Mutating a minibinder against a Flavobacterium DUF6908 protein

The target was a DUF6908 domain-containing protein from an unclassified Flavobacterium.

Target sequence: METLNTKSRTIFCALIERMGTLDYLKFTNEPMMPLVIEYLNLTISTRFGKGKLYSLCHYFKQNGDQMQDPEMCFIVVDNRTEANSDIDLVSIIPYMFQQALGGIYQESIRFENFKIAEINEKIQRDHTLFADFWLRNIFESGYLDEKM

Starting binder sequence: MKSFSDKAEEYLKEVAKDAGFIDNPPALLQKMNLLEEMFIYLAKNENGEPLSEEEKEEVRKEFEKRFGKYKKNPKLFIKENFQ

Predicted structure:
Amino acid sequence: METLNTKSRTIFCALIERMGTLDYLKFTNEPMMPLVIEYLNLTISTRFGKGKLYSLCHYFKQNGDQMQDPEMCFIVVDNRTEANSDIDLVSIIPYMFQQALGGIYQESIRFENFKIAEINEKIQRDHTLFADFWLRNIFESGYLDEKM
Amino acid sequence: MKSFSDKAEEYLKEVAKDAGFIDNPPALLQKMNLLEEMFIYLAKNENGEPLSEEEKEEVRKEFEKRFGKYKKNPKLFIKENFQ
Repeated sequence: METLNTKSRTIFCALIERMGTLDYLKFTNEPMMPLVIEYLNLTISTRFGKGKLYSLCHYFKQNGDQMQDPEMCFIVVDNRTEANSDIDLVSIIPYMFQQALGGIYQESIRFENFKIAEINEKIQRDHTLFADFWLRNIFESGYLDEKM
Repeated sequence: MKSFSDKAEEYLKEVAKDAGFIDNPPALLQKMNLLEEMFIYLAKNENGEPLSEEEKEEVRKEFEKRFGKYKKNPKLFIKENFQ
């Protein structure tokens, strides 16, 4: 079970920080696609600690319907404390990918009783590598840039 | 049998039309870059398995050959396919 690289974890934590106390935040970055982060209001137990589930999604509209393109879901285990804010205490583990237009839906981790039950290691590794690229793209495209 | 770059081109044409990216070259470019990585990491080979490192490298070369000029000038993709 692989976690995002250090730069990706830093970017993802910045997205969560922007949410503050909200469970949902839409980033607009015209002319780029909007980006949504959502806390899924669920925690699960992992060998690294309790993980909160989040989704990250670009949308476009097709005939008035919002289409996920793509969406990924993540387990976020944040063991940082006031005394130790080292990013190495954060694990971010992708577990699902979907793309509505292509009809693609993949789960790399199955949950049961709020615990990890099964992992497809090859698919999960590839989800992690794609997410590393996607989060770099998000950062370089300016979604976290200071805007009025 | 369609190649990954053929499938990606069909997908990009559909997204450009349906999402209005015809008038939005930066969003088209963002989608083009994400789609390449999607095929590299999320597509399955003829055996139904994730791509090997050699197959991933082949897809990267195929996409550069097909889309390299459009990544430098995404307006050209629009001109050639919609005008």

All structures and binding effects described here were computed, and none were measured.

The first candidate changed the binder's Phe21 to Leu and Asn33 to Asp, which the model suggested left affinity higher than before. Phe21, in a loop, had rested on the target's Met33, whereas Leu found no lasting partner. Binder residue 33 only grazed the target's Phe133 in either form. Neither change explained the gain, although the binder's Tyr11 newly leaned on the target's Asp69. This candidate became the template, the best design so far and the base for further mutations.

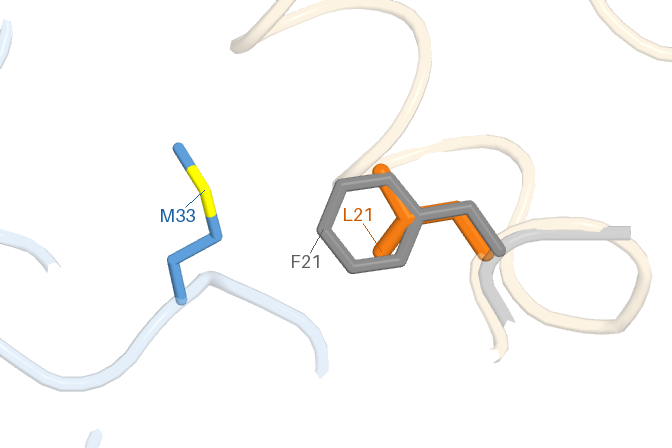
Phe21 to Leu beside the target's Met33, with the old side chain gray, the new one orange and target residues blue. These views use one predicted model apiece and draw its polar contacts as dashes; the text goes by what most predictions agree on, which may be fewer bonds.

Lys31 to Ile and Glu49 to Gln were scored together, and the predicted verdict was strongly detrimental. Lys31, on the binder's second helix, had formed a salt bridge with the target's Asp69 and a hydrogen bond to its backbone. Ile can make neither and kept only the contact with the target's Met33. Loop residue Glu49 had hardly reached the target, so losing the lysine seemed the likelier cause. The template stayed.

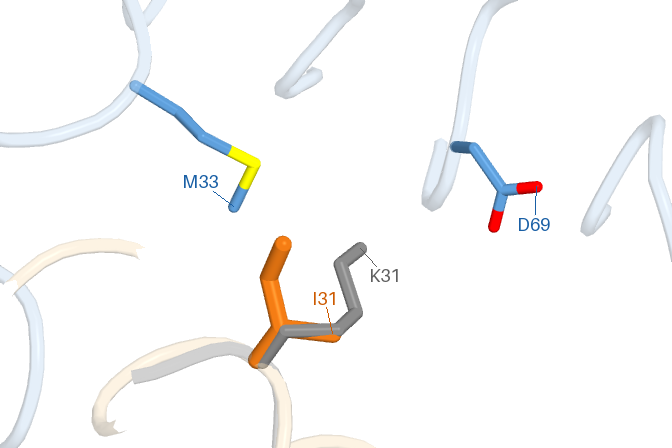
Lys31 to Ile, with the target's Met33 and Asp69.

With Leu21 to Trp and Leu42 to Asn, the modelled interaction was essentially undisturbed. The large Trp21 ring reached the target's Met33 and Phe60. On the second helix, the polar Asn42 gave up leucine's contacts with the target's His127 and Phe130 but kept Phe97 and a backbone hydrogen bond to Gln106. The binder's Tyr11 also lost contacts. Gains and losses may have cancelled, and neither mutation was kept.

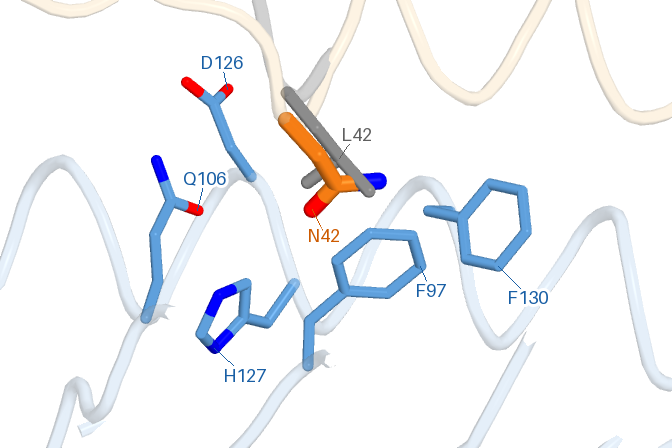
Leu42 to Asn, with the target's Phe97, Gln106, Asp126, His127 and Phe130.

The candidate combining Leu34 to Ile with Leu42 to Asn gained predicted affinity. Leu34, on the second helix, had lain against the target's Phe133, Trp134 and Asn137, while Ile, which branches closer to the backbone, met Pro70 and Phe130. Asn42 behaved as before. Since Asn42 had just appeared in a neutral pair, Ile34 was the more plausible contributor, though it was never tested alone. Both entered the template.

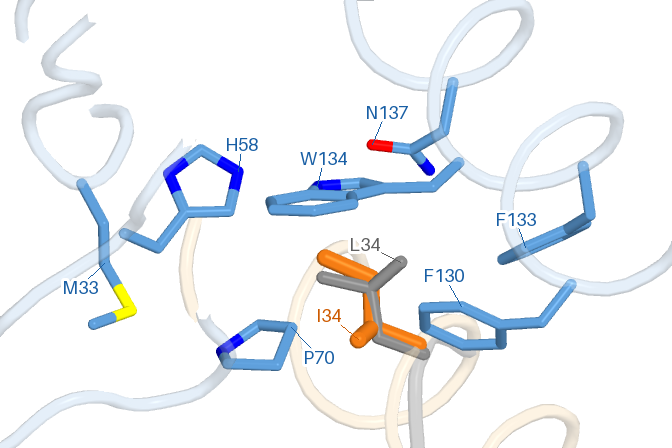
Leu34 to Ile, with target residues including Pro70, Phe130, Phe133, Trp134 and Asn137.

In terms of binding, Ala19 to Leu with Lys31 to Ile was predicted to make the binder far inferior to the template. On the first helix, Leu19 extended from the target's Phe60 to Gln62 and Leu101, but the binder's Val15 and Asp18 lost their hold on Phe60. Ile31 again removed the salt bridge to the target's Asp69. Two large drops sharing Ile31 pointed to that charge pair, and the candidate was dropped.

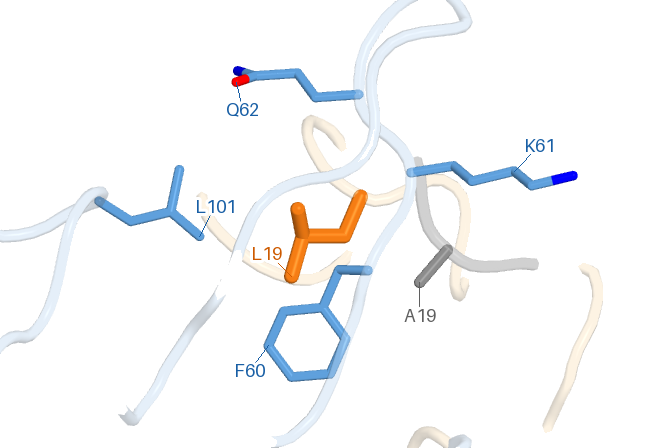
Ala19 to Leu, with the target's Phe60, Lys61, Gln62 and Leu101.

The model suggested that Glu37 to Met with Asn42 to Val raised affinity. Met37, on the second helix, touched the target's Phe130 and Phe133 just as Glu had, but without holding a charge against their rings. Val42 kept Phe97 and the backbone bond to Gln106, and regained Phe130. Both mutations set nonpolar side chains against aromatic target surface, which probably explained the gain, and both were carried forward.

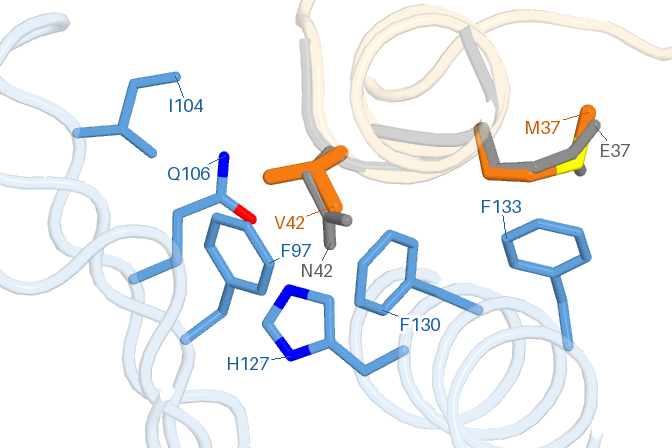
Asn42 to Val and Glu37 to Met, with target residues including Phe97, Gln106, Phe130 and Phe133.

Scoring Gln30 to Tyr with Val42 to Met gave a predicted verdict of inconsequential. On the second helix, Gln30 had hydrogen-bonded to the target's Asn137 and Tyr143, whereas Tyr bonded to His58 and Trp134. Met42 added contact with the target's His127 and Gln106. Meanwhile the binder's Asn24 and Pro26 lost interactions with the target's Pro31, perhaps offsetting the additions. The template was unchanged.

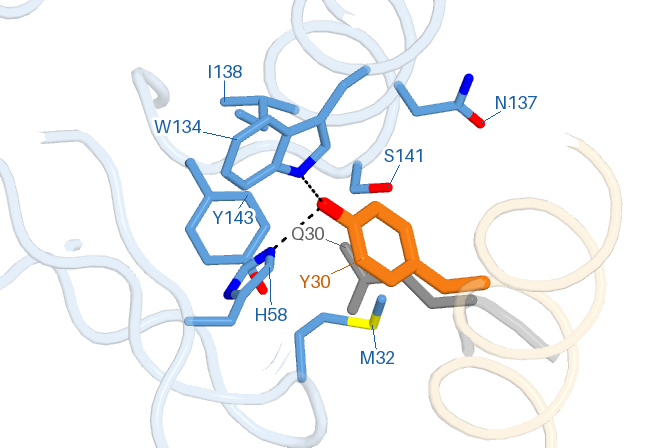
Gln30 to Tyr, with target residues including Met32, His58, Trp134, Asn137 and Tyr143.

Under Ala27 to Trp and Lys31 to Tyr, the computed interaction was undermined. Ala27, on the second helix, had scarcely met the target, while Trp covered its Met32 and Met33. Tyr31 still hydrogen-bonded to the target's Asp69 but could not form a salt bridge, and the binder's Tyr11 lost its bonds to Asp69 and Gln99. A neutral donor seemed a poor substitute for lysine, though Trp27 may have shared the blame. Neither was retained.

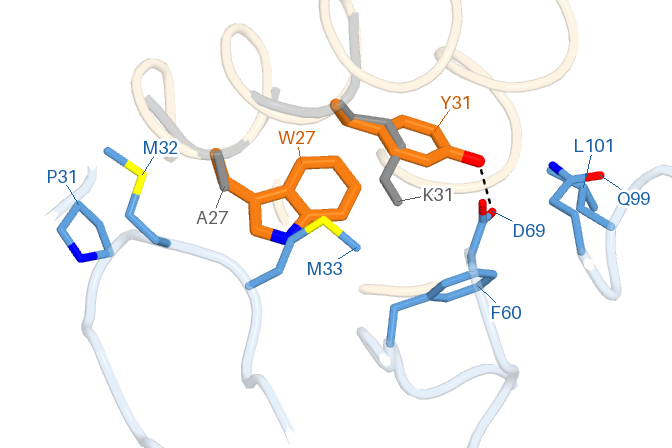
Lys31 to Tyr and Ala27 to Trp, with target residues including Met32, Met33 and Asp69.

The candidate carrying Ala27 to Leu and Met37 to Tyr roughly kept its predicted affinity. Leu27 reached the target's Met32, and Tyr37 lay on the same Phe130 and Phe133 as Met had. The binder's Tyr11 again lost its hydrogen bonds, this time with no net penalty, hinting that they were dispensable. The template stayed.

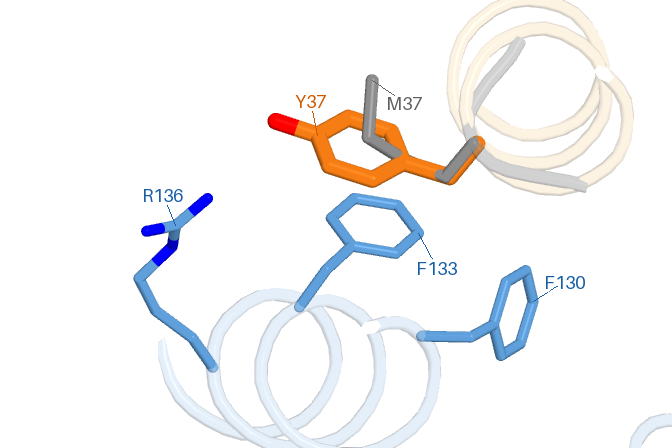
Met37 to Tyr, with the target's Phe130, Phe133 and Arg136.

Glu14 to Leu with Pro50 to Gln was expected to leave the binder on par with the template. Leu14, on the first helix, touched the target's Leu101 as Glu had. In a binder loop, Gln50 preserved proline's contact with the target's Lys122 and Ile123 and added hydrogen bonds to their backbone and to Asp126. Such bonds often gain little because they replace bonds to water, which may have applied here. The pair was set aside.

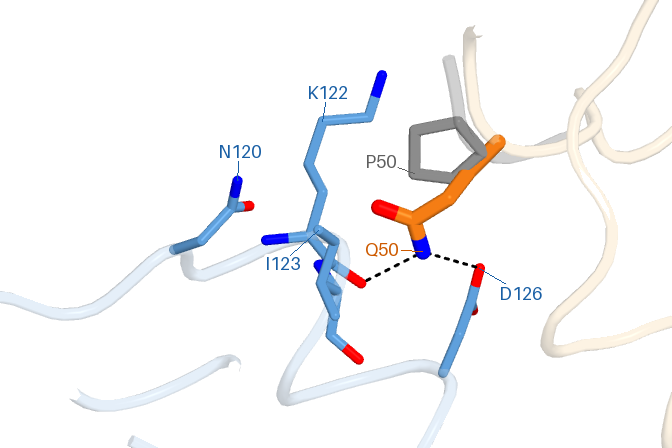
Pro50 to Gln, with the target's Asn120, Lys122, Ile123 and Asp126.

The model suggested that Asp18 to His, Asp33 to Arg and Val42 to Leu together lowered affinity. His18, on the first helix, touched the target's Phe60 and Gln62 but lacked aspartate's hydrogen bond to Gln62. Arg33 reversed a charge at the fringe of the interface. The longer Leu42 reached the target's Asp126 and His127, while the binder's Tyr41 lost contact with Asp126. Any of these could have mattered, and none was kept.

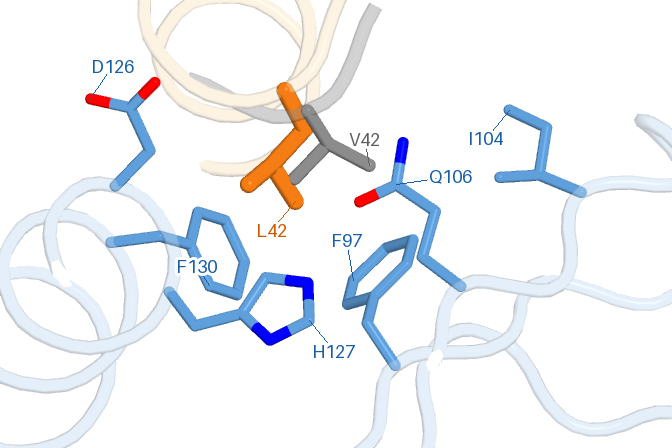
Val42 to Leu, with the target's Phe97, Ile104, Gln106, Asp126, His127 and Phe130.

Met37 to Tyr, Val42 to Leu and Glu53 to Asp were scored next, with a predicted verdict of detrimental. Tyr37 kept the target's Phe130 and Phe133, and residue 53, on the binder's third helix, had no stable target contact in either form. Leu42 again reached the target's Asp126 as the binder's Tyr41 lost it. That repetition suggested leucine disturbed its neighbor, although the more flexible Met42 had been tolerated. The template held.

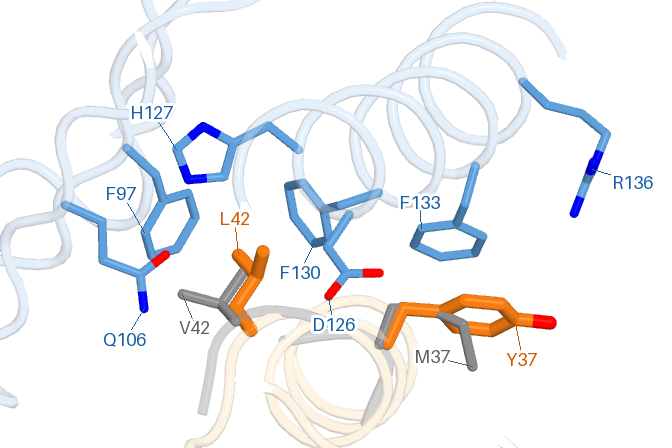
Val42 to Leu and Met37 to Tyr, with target residues including Phe97, Asp126, His127, Phe130 and Phe133.

With Ala27 to Ile and Leu51 to Arg, the predicted interaction was weakened. Ile27 gained the target's Met33, and loop residue 51 remained marginal near the target's Lys122. Elsewhere, the binder's Glu14 and Asn24 slipped off the target's Leu101 and Pro31, respectively. Arginine near a lysine might have been repelled, but the contacts gave no clear explanation. Both mutations were discarded.

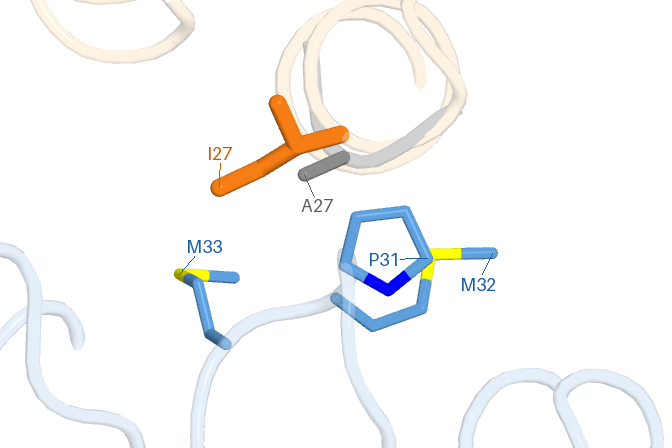
Ala27 to Ile, with the target's Pro31, Met32 and Met33.

The candidate with Tyr11 to Leu, Asp18 to Asn and Leu21 to Trp gained predicted affinity. On the first helix, Leu11 abandoned tyrosine's hydrogen bonds to the target's Asp69 and Gln99, keeping only the nonpolar contact with Leu101. Asn18 settled against the target's Gln62 and Asn63, forming a backbone-to-backbone hydrogen bond with the latter. Trp21 again spanned the target's Met33 and Phe60. Having appeared in a neutral pair earlier, it could not take sole credit. All three joined the template.

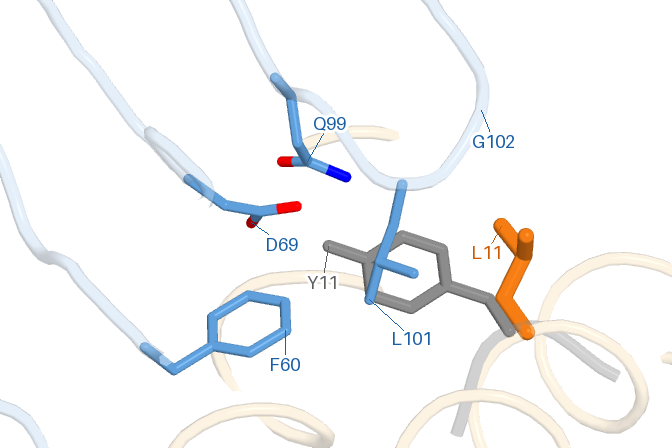
Tyr11 to Leu, with the target's Phe60, Asp69, Gln99, Leu101 and Gly102.

Leu35 to Gln, Val42 to Ala and Leu51 to Pro were predicted to make the binder far inferior to the template. Gln35, on the second helix, gained a hydrogen bond to the target's Gln99. Ala42 kept Phe97 and the backbone bond to Gln106 but no longer nestled against Gln106, and the binder's Asn18 lost the target's Asn63. Pro51 stayed marginal. Removing two leucines may also have loosened the binder's own fold. The candidate went no further.

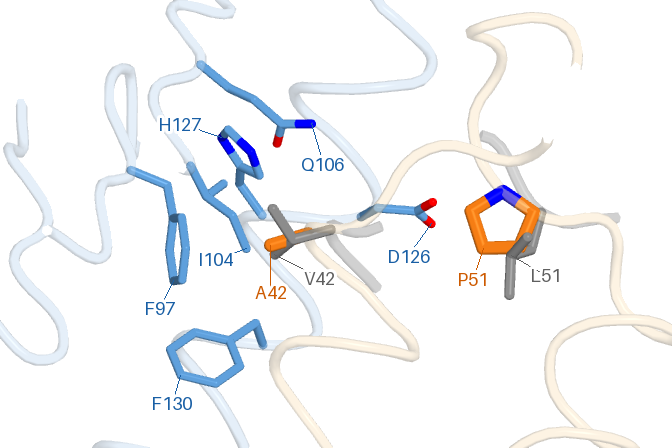
Val42 to Ala and Leu51 to Pro, with target residues including Phe97, Gln106 and Asp126.

According to the model, Val15 to Leu, Met37 to Ile and Lys44 to Gln left affinity lower than before. Leu15, on the first helix, kept the target's Phe60 and Leu101, Ile37 kept Phe130 and Phe133, and loop residue 44 remained peripheral. The binder's Ala19 lost the target's Phe60, possibly crowded out by Leu15, but the contacts otherwise explained little. The template stayed.

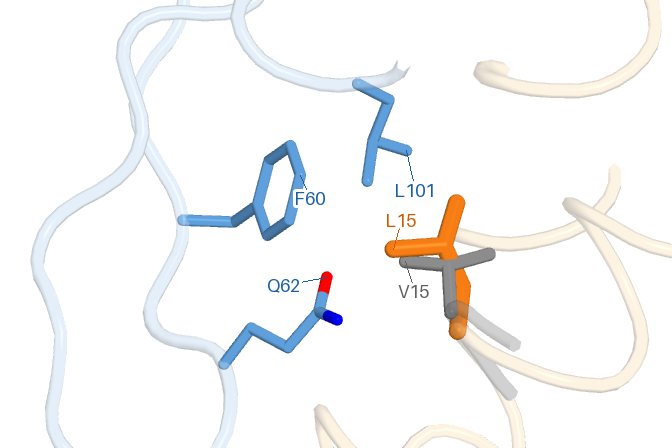
Val15 to Leu, with the target's Phe60, Gln62 and Leu101.

For Glu14 to Asp with Met38 to Val, the predicted verdict was inconsequential. The shorter Asp14 lost glutamate's hydrogen bond to the target's Gln62. Val38, on the second helix, kept the target's Phe97 and Gln99 and traded Ile104 for Phe130, so a smaller nonpolar residue apparently sufficed. Neither mutation was adopted.

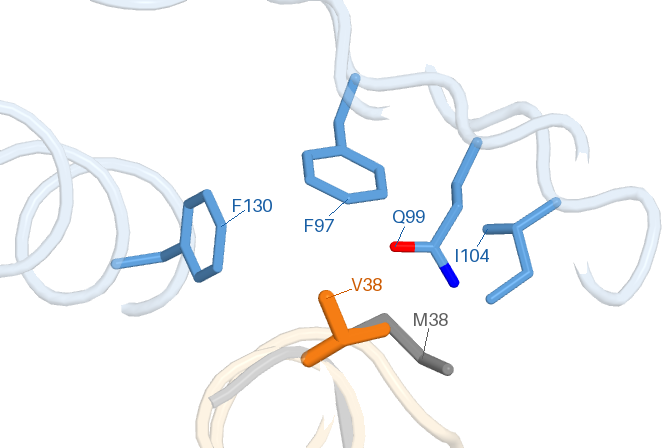
Met38 to Val, with the target's Phe97, Gln99, Ile104 and Phe130.

The best design overall was the fourteenth candidate, predicted to bind far better than the starting binder, with a confidently modelled interface. It differed from the start by Tyr11 to Leu, Asp18 to Asn, Phe21 to Trp, Asn33 to Asp, Leu34 to Ile, Glu37 to Met and Leu42 to Val.

Final binder sequence: MKSFSDKAEELLKEVAKNAGWIDNPPALLQKMDILEMMFIYVAKNENGEPLSEEEKEEVRKEFEKRFGKYKKNPKLFIKENFQ

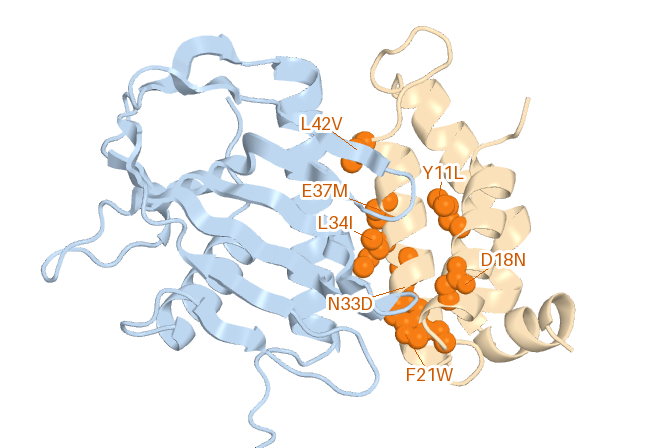
The final complex, with the target pale blue, the binder pale orange and side chains differing from the start as orange spheres.

The predictions favored a largely nonpolar second helix, with Ile34 on the target's Pro70, Met37 and Tyr41 on the aromatic patch around Phe130, and Met38 and Val42 on Phe97. Compact valine suited binder position 42, whose backbone bonded to the target's Gln106 in every variant. On the other flank, they favored Leu11, Val15, Ala19 and Trp21 over the target's Leu101, Phe60 and Met33, with Asn18 beside Gln62 and Asn63.

The clearest polar preference was for lysine at binder position 31, paired with the target's Asp69. The binder's Asn24, Gln30 and Lys56 supplied further polar links to the target's Pro31 backbone, Tyr143 and Asp126, respectively. Because mutations always came in groups, single-residue lessons remained inferences. The predictions argued against removing the charge at 31 and, less firmly, against replacing Val42 with Leu or Ala, enlarging Val15 or Ala19, or putting Arg or Pro at 51. Extra bulk at 27 and extra hydrogen bonds at 50 brought no predicted benefit.